Designing a minibinder against Mediator subunit 22

A phenylalanine on one target helix meets both helices of the starting binder, a 73-residue minibinder. The target is Mediator of RNA polymerase II transcription subunit 22, from Bilateria. All structures and binding effects here are computed, not measured, and may be mistaken.

Target sequence: MASAQQRALPQSKEALLKSYNKRLKDDVKSMLDNFVEIIKLGKVEDETQVSRMTQSGQDMFEMHVRAANIVRAAESLTKLISDIKQYLILNDFPSLNDAITEHSRQSLGAQQEIDKKLTELKDDMARDLYELEDEYYSGLCK

Starting binder: MTNAELDAILDEVESVRGDLLDMIDDGDADILDVIDQYLAAIPLVLTSTITVLRGYRERARRKLNGEGPDADN

Mutations always refer to the binder. Each mutant is compared with the parent sequence, the best design so far.

1. Problem: D25 has no steady contact, Y38 grazes target I81, and R57 forms a salt bridge with target D128. Claim: D25A/Y38E/R57F and the parent sequence are predicted to bind about equally. True or false? Solution: False; predicted binding is far worse. No reliable pose emerges, leaving the cause unclear.

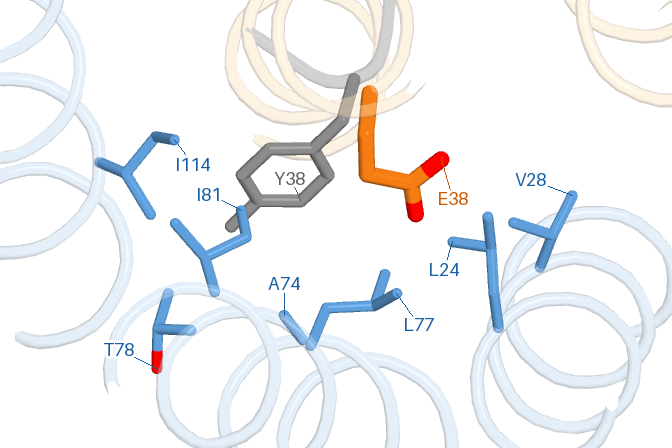
Y38E near target L77 and I81, with the old side chain gray, the new one orange and target residues blue. Dashes in these pictures mark polar contacts in a single prediction; some don't hold up in repeat predictions, and the text doesn't count them.

2. Problem: N3 brushes target K43, and T49 rests against target L121. Does N3E/T49Y improve predicted binding? Solution: No, it makes it far worse. The binder cannot be placed confidently; tyrosine may be too bulky for threonine's space, though N3E could contribute.

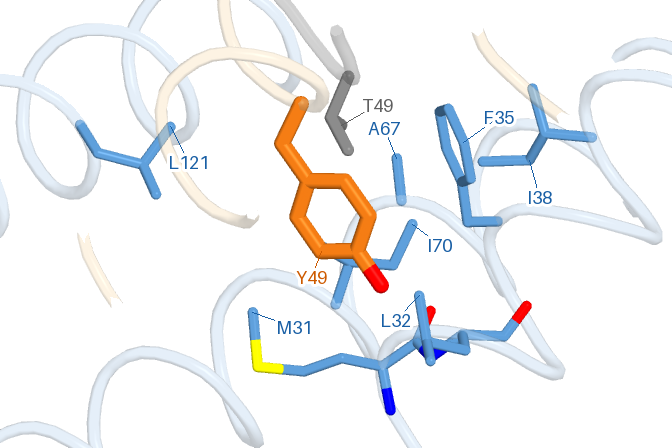
T49Y amid target F35, I70 and L121.

3. Problem: I9 lies against target F35, while L21 has no regular partner. Say whether I9R/L21A hurts or helps predicted binding. Solution: Neither, so the parent sequence stays. R9 loses that contact, while A21 meets target N21 and binder P43 gains target E113, possibly compensating.

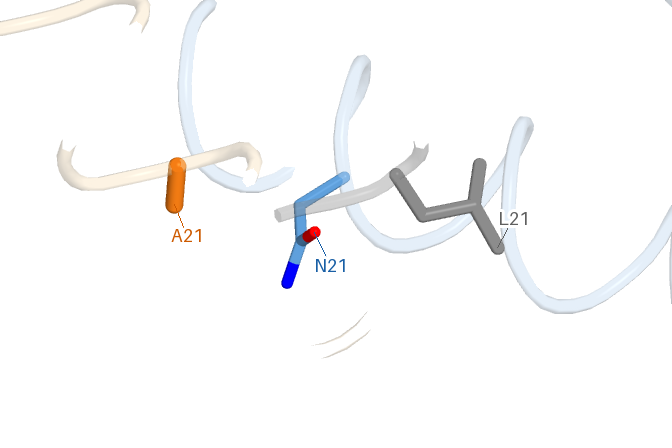
L21A beside target N21, with the old binder laid onto the new pose.

4. Problem: L46 contacts target K117 and L118, R57 pairs with target D128 near the like-charged R127, and A60 skims target M60. Claim: L46A/R57I/A60R leaves predicted binding about equal. True or false? Solution: False; predicted binding is far better, and this becomes the parent sequence. In a shifted pose, I57 meets target M60 and L132, R60 hydrogen-bonds to target S56 and touches Y136, and A46 only grazes target M125. Relieved repulsion and new packing may explain the gain, but no mutation is tested alone.

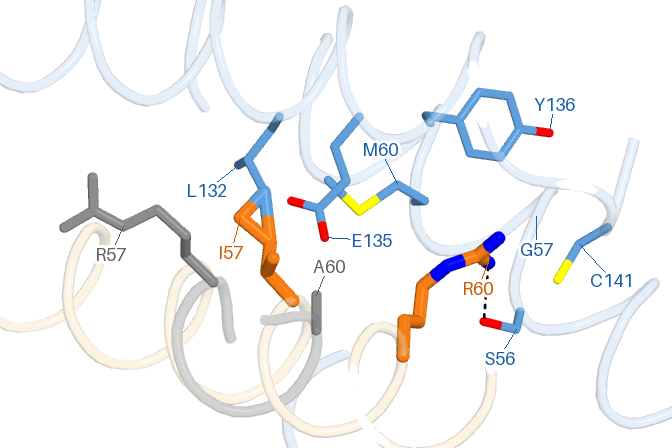
R57I and A60R with target S56, M60, L132 and Y136.

5. Problem: N3 and Y56 hydrogen-bond to the target backbone at V44 and S56 respectively, and R59 brushes target G42 and V44. Is N3S/Y56F/R59L expected to stick better? Solution: No, predicted binding is far worse. The pose moves, S3 makes no steady contact, and F56 and L59 meet target E45. Losing both hydrogen bonds may contribute.

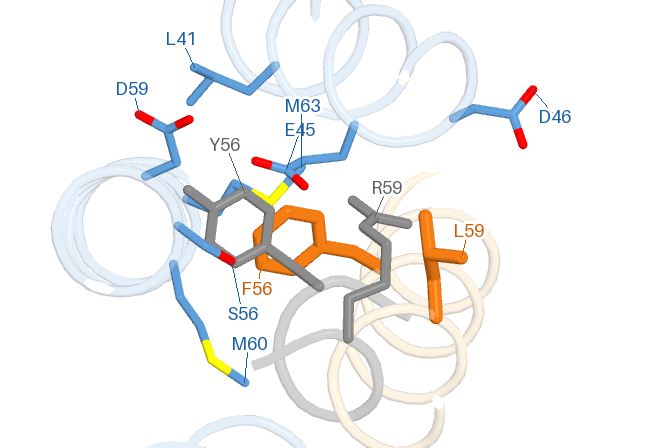
Y56F and R59L with target E45, S56, M60 and M63.

6. Problem: D36 lightly touches target H103 and Q111, while V45 nestles among target M31, F35 and I70. Say whether D36A/V45W hurts or helps predicted binding. Solution: It hurts greatly. No dependable pose results, plausibly because tryptophan overfills this hydrophobic pocket.

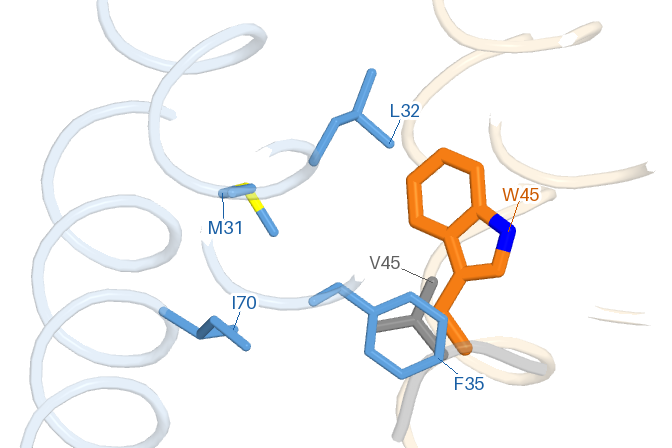
V45W among target M31, L32, F35 and I70.

7. Problem: V45 occupies that same pocket, and L64 just reaches target L140. Claim: V45A/L64I matches the parent sequence in predicted binding. True or false? Solution: False; predicted binding is far worse, with no trustworthy pose. Alanine may leave a cavity, suggesting that position 45 needs a close fit, although both of its tests include a second mutation.

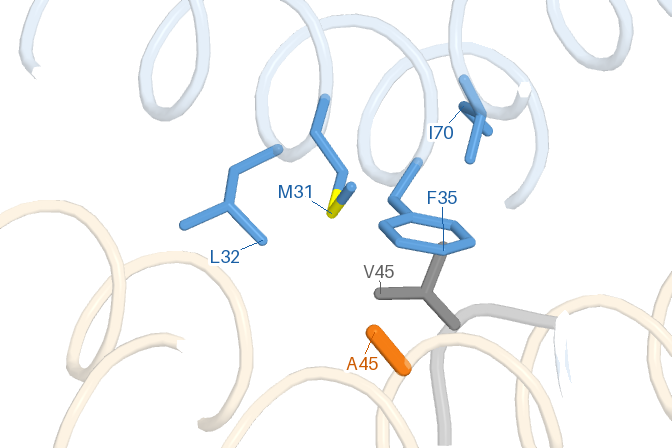
V45A among target M31, L32, F35 and I70.

8. Problem: D33 grazes target H103, while Y38 hydrogen-bonds to target D27 and contacts its neighbours L24, V28, M31 and L77. Does D33N/Y38R strengthen modelled binding? Solution: No, it weakens it greatly, and the placement is uncertain. Together with the Y38E mutant, this suggests that neither charge suits this largely nonpolar patch.

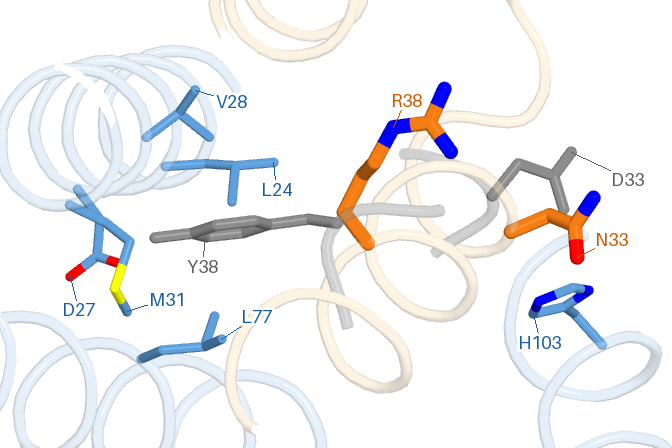
Y38R and D33N near target D27, M31 and H103, with the mutant laid onto the earlier pose.

9. Problem: E14 skims target V36, I31 contacts target Y20, N21 and L24, and I42 contacts target M31 and L118. Say whether E14Y/I31Y/I42N hurts or helps predicted binding. Solution: It hurts greatly, leaving no convincing pose. Polar asparagine between hydrophobic side chains is one suspect, and extra bulk at binder position 31 is another.

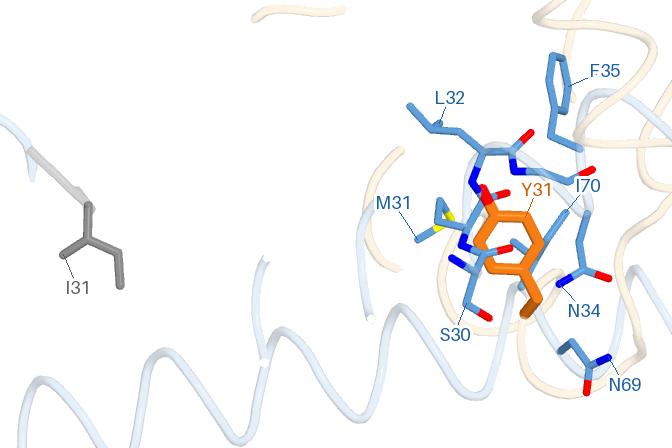
I31Y with target M31, F35 and I70, the mutant laid onto the earlier pose.

10. Problem: I31 sits against target Y20, N21 and L24, D36 brushes target H103 and Q111, and L44 grazes target F35. Claim: I31F/D36S/L44I leaves predicted binding about equal. True or false? Solution: False; predicted binding is worse. F31 keeps target Y20 and N21 but loses L24, and S36 and I44 have no lasting partners. An aromatic ring may fit position 31 less well than isoleucine.

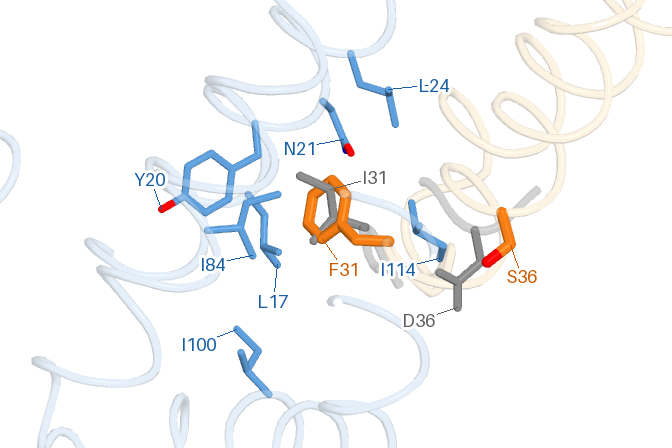
I31F and D36S with target Y20, N21, L24 and I100.

11. Problem: D33 and D36 both lightly touch target H103. Should D33E/D36V be expected to stick better? Solution: No, predicted binding stays roughly where it was, and neither mutation is kept. V36 leans on target H103, and E33 has no steady contact. Aspartate at binder position 36 thus seems dispensable, which points toward V45W as the trouble in mutant 6.

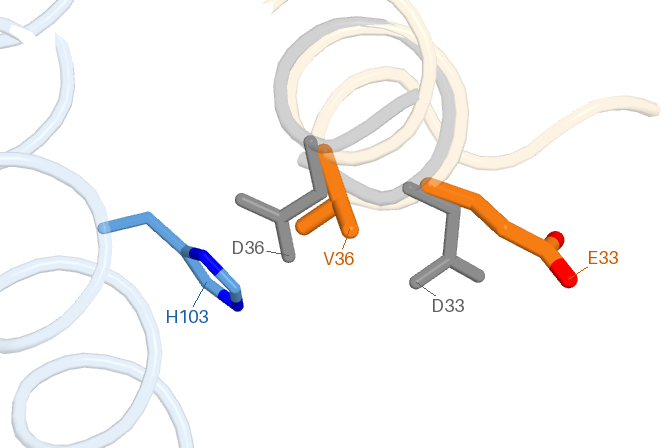
D36V and D33E beside target H103, with the old binder laid onto the new pose.

12. Problem: Y38 hydrogen-bonds to target D27 amid mostly nonpolar neighbours, and A46 scarcely reaches target M125. Say whether Y38T/A46L hurts or helps predicted binding. Solution: It helps, and this becomes the parent sequence. T38 settles against target L77 and I81, while the restored L46 regains target K117 and L118. Binder I35, I42 and P43 also gain contacts, so the second helix may seat better, through either mutation or both.

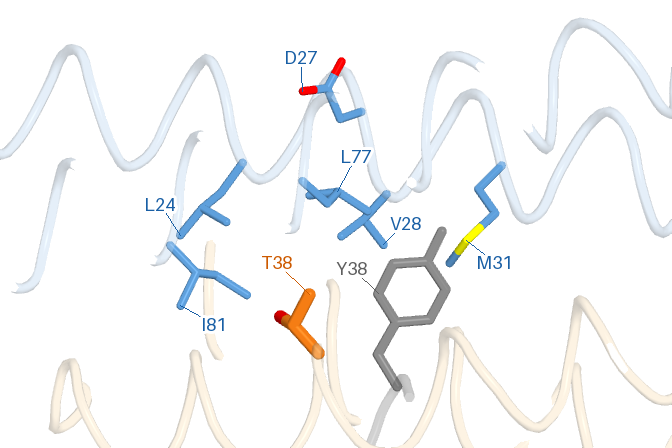
Y38T with target D27, M31, L77 and I81.

13. Problem: A4 has no stable contact, I42 lies among target M31, L77 and I114, and R59 skims target G42 and V44. Claim: A4R/I42E/R59L and the parent sequence have similar predicted binding. True or false? Solution: False; predicted binding is far worse. E42 keeps the same neighbours, probably burying a charge at considerable cost, while R4 and L59 lack steady partners.

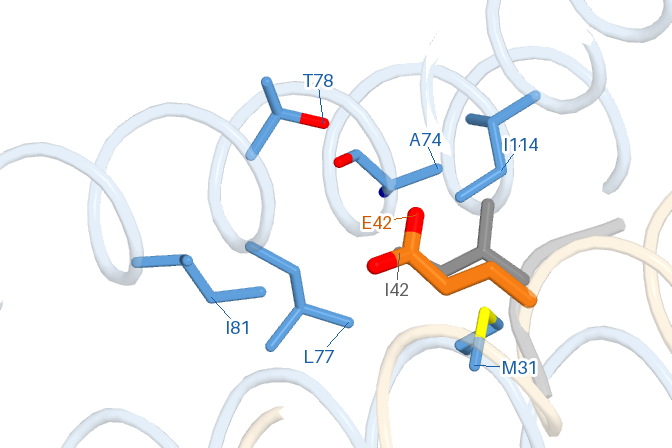
I42E among target M31, L77 and I114.

14. Problem: I35 contacts target I81, K85 and H103, and L64 contacts target M53 and E135. Does I35L/L64N improve computed binding? Solution: No, it stays about level, and the parent sequence is retained. L35 trades target K85 for I84, and N64 hydrogen-bonds to target E135. The new interactions may roughly replace the old.

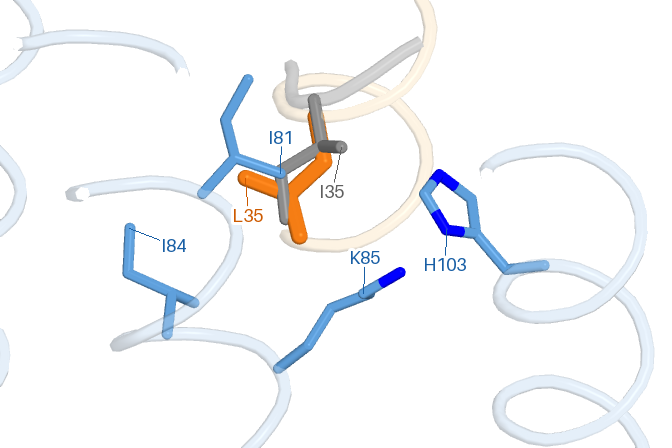
I35L with target I81, I84, K85 and H103.

15. Problem: V52 rests on target I38, and L53 on target M63. Say whether V52L/L53E hurts or helps predicted binding. Solution: It hurts. L52 adds target I39, but E53 sits near the acidic target residues D124 and D128, and binder R60 loses its hydrogen bond to target S56. Repulsion probably outweighs the added packing.

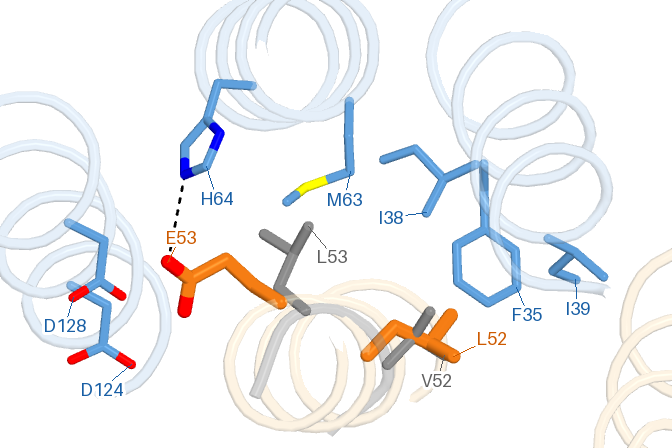
L53E and V52L with target I38, I39, M63, D124 and D128.

16. Problem: I42 contacts target M31, L77 and I114, and R54 forms salt bridges with target E120 and D124. Claim: I42K/R54E leaves predicted binding about equal. True or false? Solution: False; predicted binding is far worse. K42 instead touches target A74, hydrogen-bonds to target T78 and pairs with target D115, while E54 contacts target L121. These apparently cannot replace the lost hydrophobic packing and salt bridges.

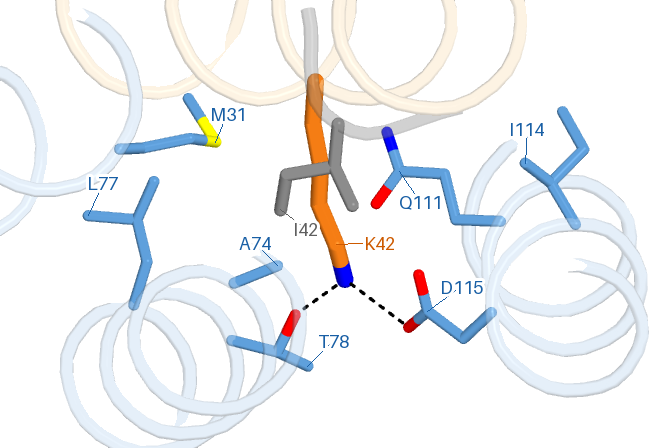
I42K with target M31, A74, T78 and D115.

The best design overall is mutant 12, which differs from the start by Y38T, R57I and A60R and is predicted to bind far better than it.

Final binder: MTNAELDAILDEVESVRGDLLDMIDDGDADILDVIDQTLAAIPLVLTSTITVLRGYIERRRRKLNGEGPDADN

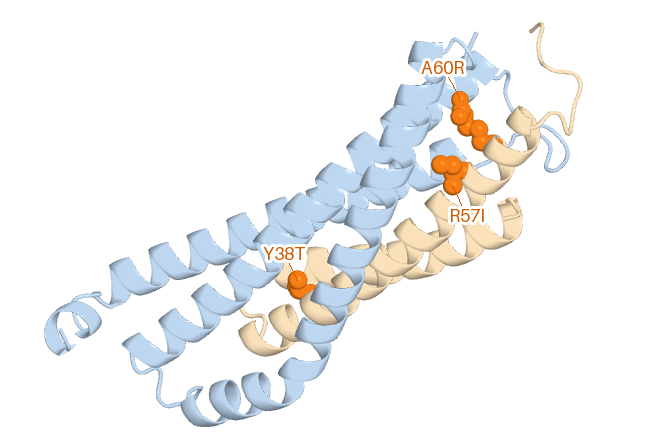
The final complex, with the target pale blue, the binder pale orange and side chains that differ from the start as orange spheres.

The predictions favor a hydrophobic face along the binder's second helix: isoleucine at 42 against target M31, L77 and I114, valine at 45 against target M31, F35 and I70, and leucines at 46 and 53. Compact, uncharged threonines suit 38 and 49. Farther along, the favored combination is R54 facing target E120 and D124, Y56 and I57 against target M60, and R60 reaching target S56 and E135. Binder positions 33, 35, 36 and 64 appear more tolerant.

Because the mutations come in groups, individual preferences remain inferences. With that limit, the predictions favor avoiding charge at 38, polar or charged side chains at 42, large size changes at 45, aromatic rings at 31 or 49, and acidic residues at 53 or 54, beside the target's own acidic patch.